Scientist: How does a nanobody grip a surface where lysines, glutamates and an arginine sit among leucines and isoleucines? That is the problem at this mostly helical site on a putative pterin-4-alpha-carbinolamine dehydratase.

The target is: MMRLSETEITEELKKIEGWAIKDNKLHKEFQFDSFNQAFGFMTRAAMEIEKMNHHPEWFNVYNRITVDLTTHDAGGITNNDINLARILNSLV

The starting binder is: QVQLVESGGGLVQAGGSLRLSCAASGFTVSNYDMHWYRQAPGKEREWVAAIFGRSGETHYADSVKGRFTISRDNAKNTVYLQMNSLKPEDTAVYYCNVLLPGRGGSLGDYWGQGTQVTVSS

Predicted complex (target, then binder):
Amino acid sequence: MMRLSETEITEELKKIEGWAIKDNKLHKEFQFDSFNQAFGFMTRAAMEIEKMNHHPEWFNVYNRITVDLTTHDAGGITNNDINLARILNSLV
Amino acid sequence: QVQLVESGGGLVQAGGSLRLSCAASGFTVSNYDMHWYRQAPGKEREWVAAIFGRSGETHYADSVKGRFTISRDNAKNTVYLQMNSLKPEDTAVYYCNVLLPGRGGSLGDYWGQGTQVTVSS
């Protein structure tokens, strides 16, 4: 998977609501009404993540989930990261 | 059943206008990000515009910004693409697109059948 250029990432960000570049990764914080809803989101996300075999860096505190996406083998952001961002947005 | 049906395409002279419609059923358009893509003969499908479900924000590819406007009518569950100042390079089949849960909870990437836009000089 090819690392995306800064220009390519800027164009892709137009297509995925709420994501930004932070420390050379795609970054978004999700907030839910409860822990149960946040954990449910992670569970549904995990099923899609397993299908695509591309995993986020994420952590959960109560009703918040912070997600950072990068492709370690490519040393940056790839189309896999963009696709996972799309998937996560659709699961909210 | 999730369904997207594009309409409004046709033959138009350069400089003209068309409005495309994407009628959606099986889901509520204002809850999801809706996109327009286009594909010219022999080319890869390219993204054109988006309207975000939550915020209602709109974004455009650089090649169409200032000429095309994406909008929605929530009462009709329909997304529009107003295309002004059309150029021959806008000739393509236009598709609307949404990513949403399918039957059984799996995410699905849904596309309409497309509507042909032909811009002549």

Colleague: Every structure and outcome here is predicted, and none is measured. At the start, the binder's CDR1, CDR2 and framework meet the target where K14 and K15 end a helix and I16 and E17 begin a loop. CDR3 lies against the target's helical residues E48, R86, I87, S90 and L91. Each trial swaps binder residues in the template, meaning the best design so far, and is judged against it.

Scientist: Is D33R, in CDR1, deleterious to binding?

Colleague: Yes, it is predicted to be severely deleterious. D33 sits near the target's E17, another negative charge, so reversal looks attractive, yet the variant has no reliable docked position. The long arginine may not fit there.

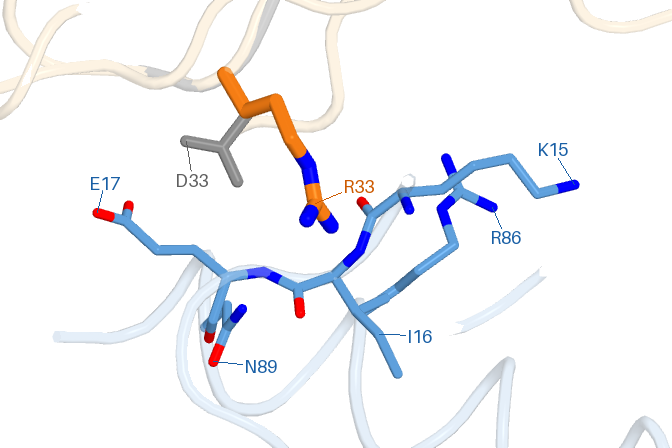
D33R is overlaid on the earlier pose near target K15, E17 and R86, with the old side chain gray, the new one orange and target residues blue. The close-ups each come from a single predicted structure, whose polar contacts are dashed; only those that persist from model to model count as bonds in the text.

Scientist: After S55T, in CDR2, does binding go down?

Colleague: No, predicted binding stays about level. Threonine keeps a hydroxyl and a hydrogen bond to target E17, and also rests against that residue. The backbone hydrogen bond to E17 goes, as does binder L99's contact with target I87, so gains and losses may cancel.

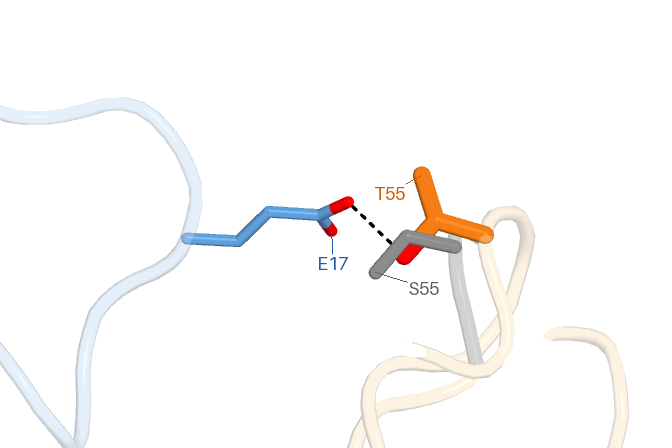
S55T is shown beside target E17.

Scientist: Is the S55N+L107N variant a stronger binder than the template?

Colleague: No, it is computed to be roughly equivalent. N55 still hydrogen-bonds to target E17, though the backbone bond is lost. In CDR3, N107 gives up leucine's backbone hydrogen bond to target E48 and its packing against E48, I87 and L91. Binder P101 now meets target E48, S90 and L91, which may compensate.

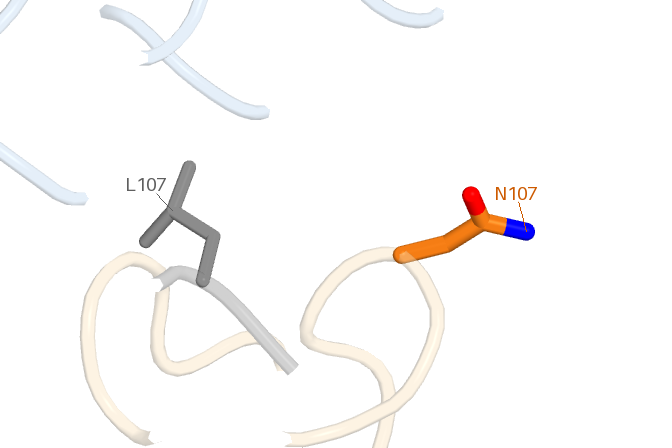
L107N is shown with the old binder overlaid on the new pose and no target residue near enough to draw.

Scientist: Could G53D+P101S give the binder a tighter hold?

Colleague: No, a looser hold is predicted, with an uncertain pose. G53 in CDR2 only grazes target E17, and P101 in CDR3 only grazes target S90. Aspartate could repel E17, and serine removes proline's rigidity, but the two effects cannot be separated.

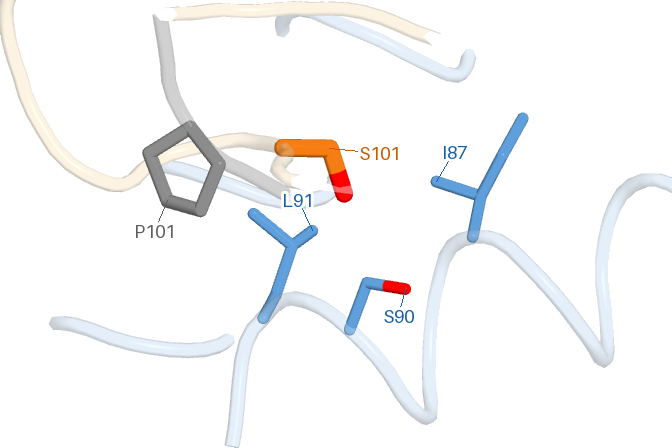
P101S is overlaid on the earlier pose near target I87, S90 and L91.

Scientist: What about L99V+L107Y, both in CDR3? Worth it?

Colleague: Probably not; binding is predicted to fall sharply. L99 lies against target R86, I87 and S90, and L107 against target E48, I87 and L91. The variant cannot be placed with confidence. Valine may reach too little of that surface, or tyrosine may crowd it.

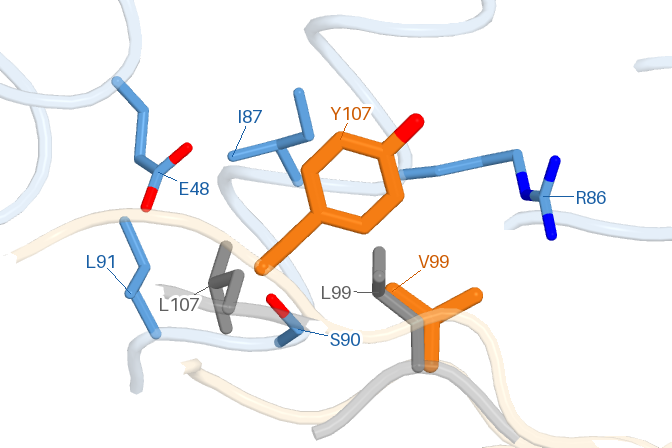
L99V+L107Y is shown with target E48, R86, I87, S90 and L91.

Scientist: Is D33Y deleterious?

Colleague: Yes, strongly so in the prediction. Tyrosine removes the negative charge near target E17, but no dependable pose emerges. Since a neutral ring fails as arginine does, size may matter more here than charge repulsion.

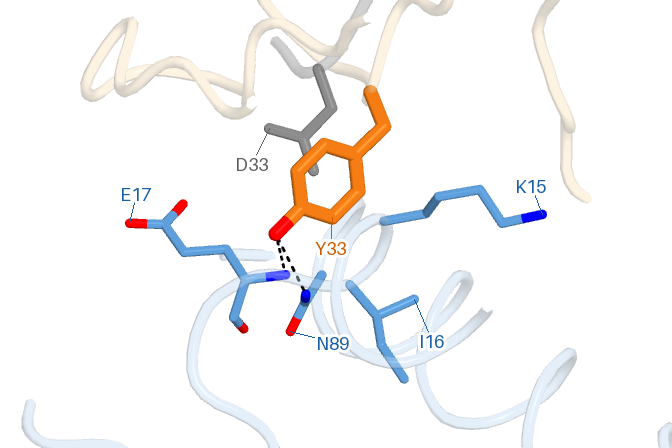
D33Y is shown near target K15, I16, E17 and N89.

Scientist: Does binding drop after S106D, in CDR3?

Colleague: No, it is expected to stay about level. Serine just brushes target E48 and K51. Aspartate forms a salt bridge with K51 but also approaches the negative E48, so attraction and repulsion plausibly offset each other.

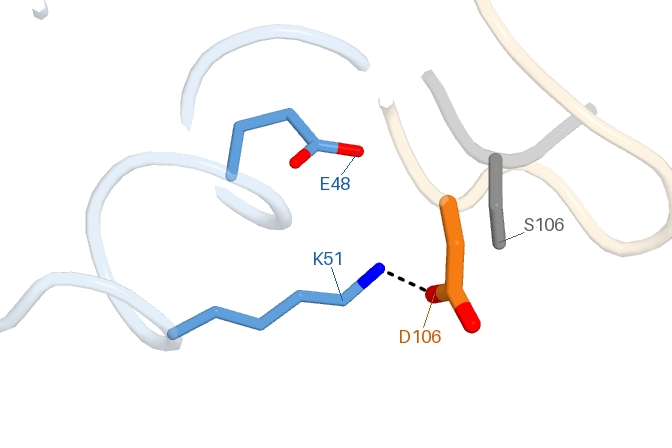
S106D is shown beside target E48 and K51.

Scientist: Does D33K+F52N make a stronger binder than the template?

Colleague: No, a much weaker one is predicted, with no trustworthy pose. F52 in CDR2 spreads its ring over target K15, I16 and E17, which a small polar asparagine is unlikely to match. Lysine also replaces the aspartate near E17 with another long side chain. Either swap could be responsible.

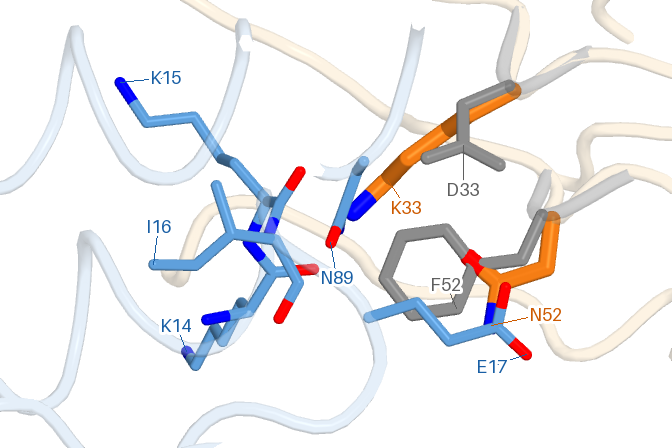
D33K+F52N is overlaid on the earlier pose near target K14, K15, I16 and E17.

Scientist: Could F52R+G53S tighten the hold?

Colleague: No, the modelled hold is far looser, and the docking is unresolved. Arginine could in principle pair with target E17, but it replaces the ring covering K15 through E17. Serine adds a side chain where glycine skims E17 and may restrict the loop's shape.

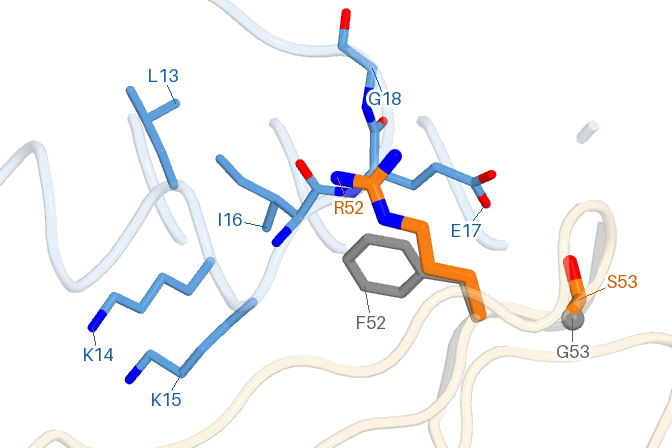
F52R+G53S is overlaid on the earlier pose along target L13 through G18.

Scientist: Is R54I, in CDR2, worth making?

Colleague: Probably not; a large loss of binding is predicted. R54 makes only glancing contact with target E17, yet the variant has no convincing pose. The contacts do not explain so large an effect, though a positive charge near that glutamate may help.

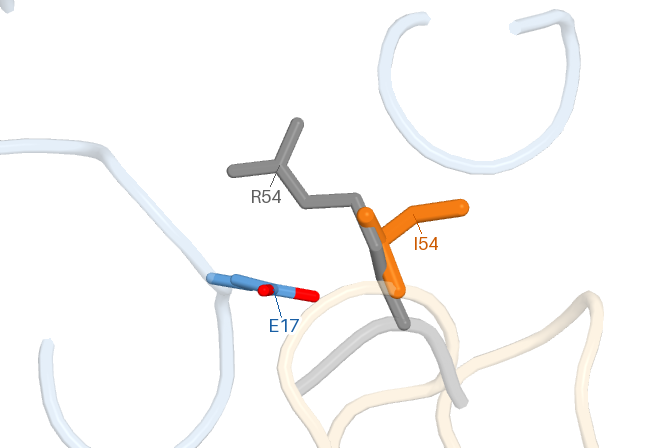
R54I is shown beside target E17.

Scientist: Is the framework swap H59R deleterious?

Colleague: No, it is predicted to be highly advantageous, and this variant replaces the starting design as the template. Histidine simply leans on target K14. Arginine keeps that contact and hydrogen-bonds to the backbone of target L13 and K14. Carbonyls near the end of a helix often have room for another donor, which probably suits arginine's long reach. The gain comes even though binder S55 loses its backbone hydrogen bond to target E17.

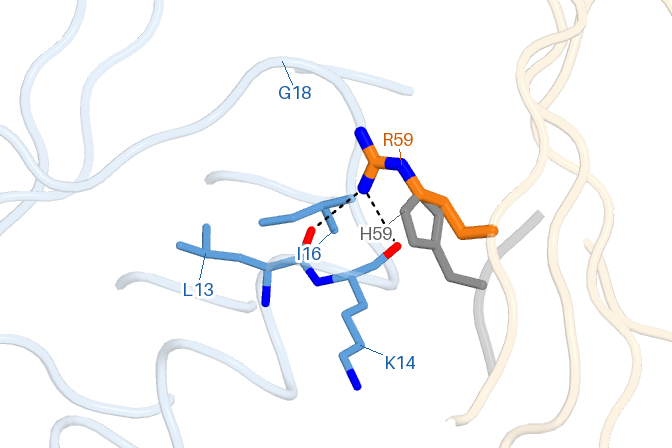
H59R is shown with target L13, K14, I16 and G18.

Scientist: With binder R59 in place, does binding go down after D33R?

Colleague: Yes, predicted binding goes down steeply. Replacing the aspartate near target E17 again leaves the pose in doubt, so the added hydrogen bonds apparently cannot rescue this swap.

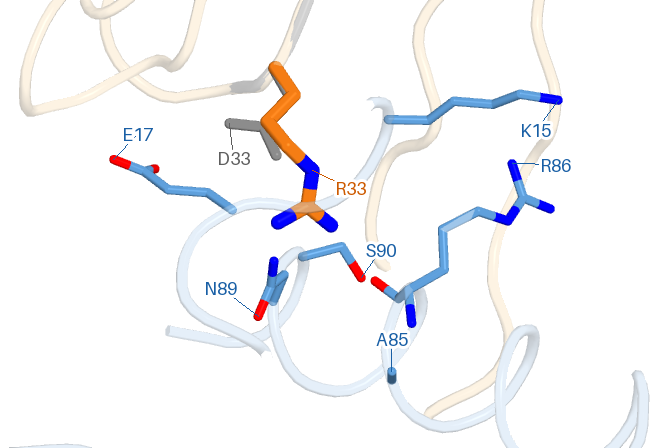
D33R is overlaid on the earlier pose near target K15, E17, R86 and N89.

Scientist: Is the S106T variant stronger than the template?

Colleague: No, the two are predicted to be about equivalent. Serine and threonine both make only marginal contact with target K51, so the extra methyl group seems to find little to do. S106 stays.

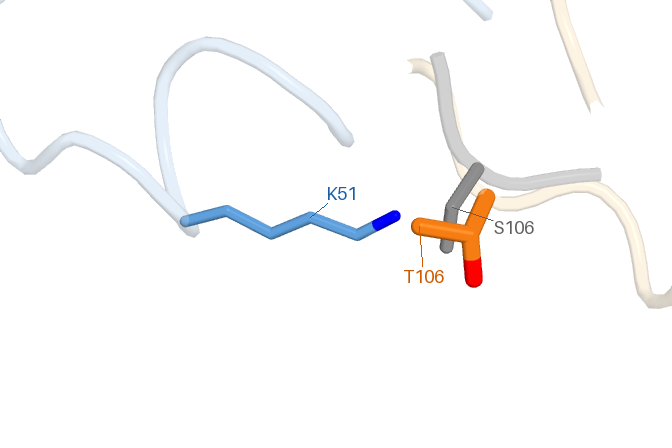
S106T is shown beside target K51.

Scientist: Could L99F+G102N, in CDR3, give a tighter hold?

Colleague: Yes, a tighter hold is predicted, and both swaps enter the template. L99 at this stage touches target R86 and S90, whereas phenylalanine also reaches I87. G102 has no lasting contact, while asparagine lightly meets target E48 and K51. Fuller coverage of the helix by the ring is a plausible reason, but neither swap is tested alone.

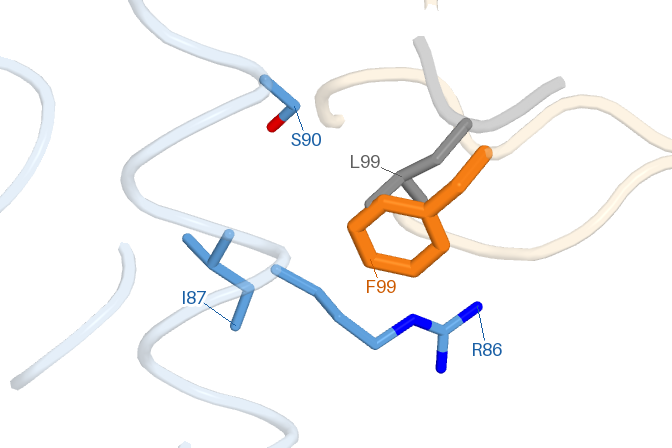
L99F is shown against target R86, I87 and S90.

Scientist: And P101L+L107S? Worth it?

Colleague: Probably, yes. A gain in binding is predicted, and both swaps are carried forward. P101 rests on target S90 and L91, and leucine extends that to E48 and I87. S107 loses leucine's contact with target I87 and has no steady partner, while binder N102 gains a hydrogen bond to target E48. Position 101 appears to take over the nonpolar patch from position 107, though the gain belongs to the pair.

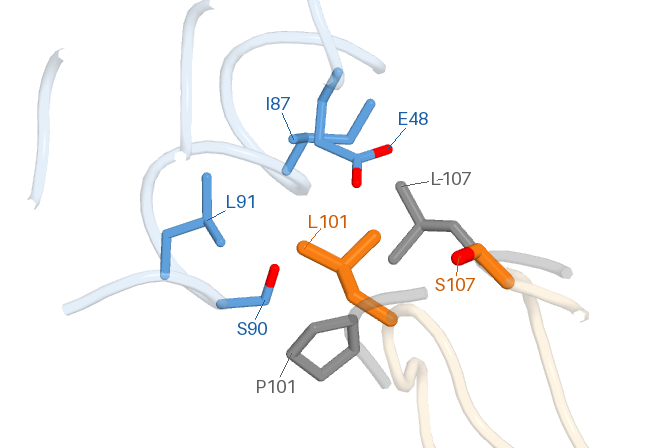
P101L+L107S is shown with target E48, I87, S90 and L91.

Scientist: Is F52V+L101R deleterious?

Colleague: Yes, the computed loss is large. Valine only grazes target E17 where phenylalanine covers K15 through E17, and arginine keeps only target L91 among leucine's partners. The binder shifts, losing the hydrogen bonds from its S55 to target E17 and from its R59 to the backbone of target L13. Binder D62 moves away from the like-charged target E11, but that seems small compensation for thinner packing on both patches.

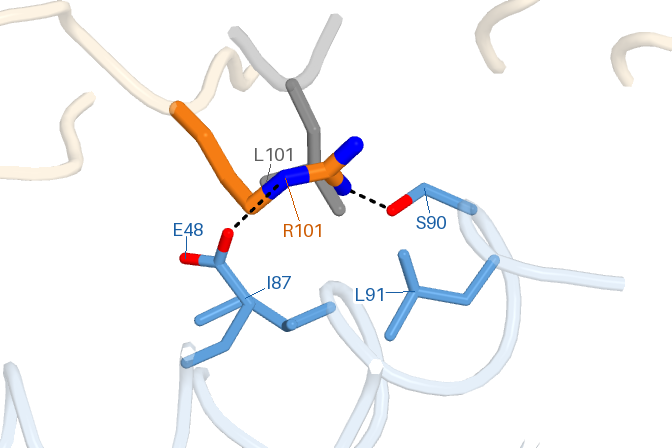
L101R is shown near target E48, I87, S90 and L91.

Scientist: After S55R+L101F, does binding go down?

Colleague: Yes, it is predicted to go down a long way. R55 trades a hydrogen bond for a salt bridge with target E17, and binder R59 gains a hydrogen bond to the backbone of target I16. However, F101 keeps only target E48 and L91, losing I87 and S90, and binder N102 loses its hydrogen bonds to target E48 and K51. The rigid ring may unseat CDR3, although a cost from R55 cannot be excluded.

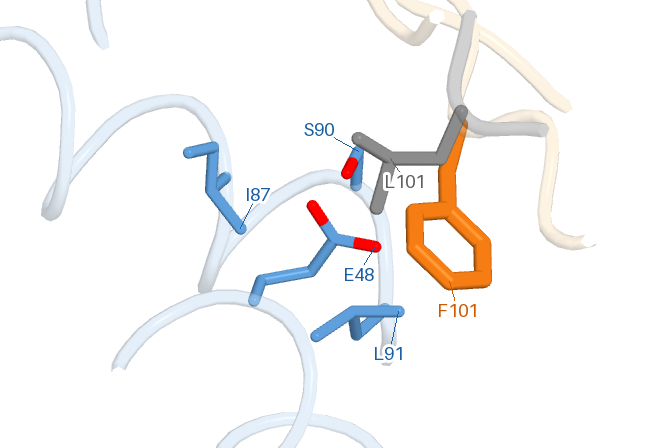
L101F is shown near target E48, I87, S90 and L91.

Scientist: Which design is best overall?

Colleague: The one carrying H59R+L99F+P101L+G102N+L107S. It is predicted to bind far better than the start, and its interface is modelled with confidence.

Its sequence is: QVQLVESGGGLVQAGGSLRLSCAASGFTVSNYDMHWYRQAPGKEREWVAAIFGRSGETRYADSVKGRFTISRDNAKNTVYLQMNSLKPEDTAVYYCNVFLLNRGGSSGDYWGQGTQVTVSS

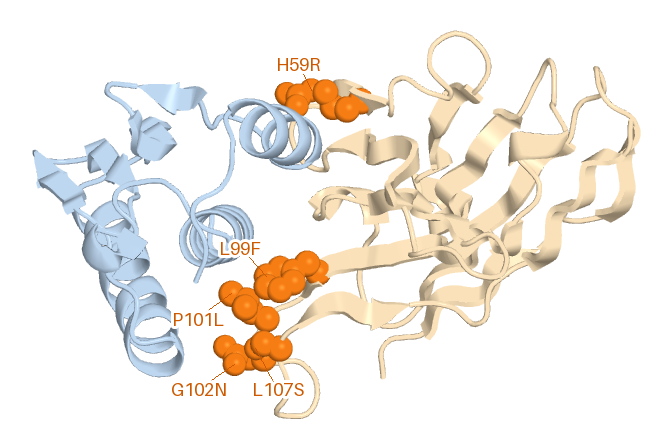
The whole final complex is shown with the target pale blue, the binder pale orange and the side chains that differ from the start as orange spheres.

Scientist: So what does this target want from a binder?

Colleague: The predictions favor well-fitted packing with hydrogen bonds beside it, on both patches. At the first, they favor binder R59 donating hydrogen bonds to the backbone of target L13 and K14, and aromatic F52 covering target K15 through E17. Binder position 55 accepts serine, threonine or asparagine as a partner for target E17. Binder H35 and W47 add packing around target K15, and binder D62 forms a salt bridge with target K14.

At the second, they favor the binder's aromatic F99 on target R86, I87 and S90, aliphatic L101 on target E48, I87, S90 and L91, and polar N102 bonding to target E48 and K51, although all three come from paired swaps. Binder D109 pairs with target R86. Binder position 106 tolerates small changes, and 107 can be small and polar when 101 covers the patch.

The predictions disfavor long or bulky side chains at binder position 33, even when they remove an apparent charge clash, and isoleucine in place of R54. With less certainty about the individual swaps, they also disfavor losing the ring at binder position 52, replacing G53, or putting arginine or phenylalanine at 101.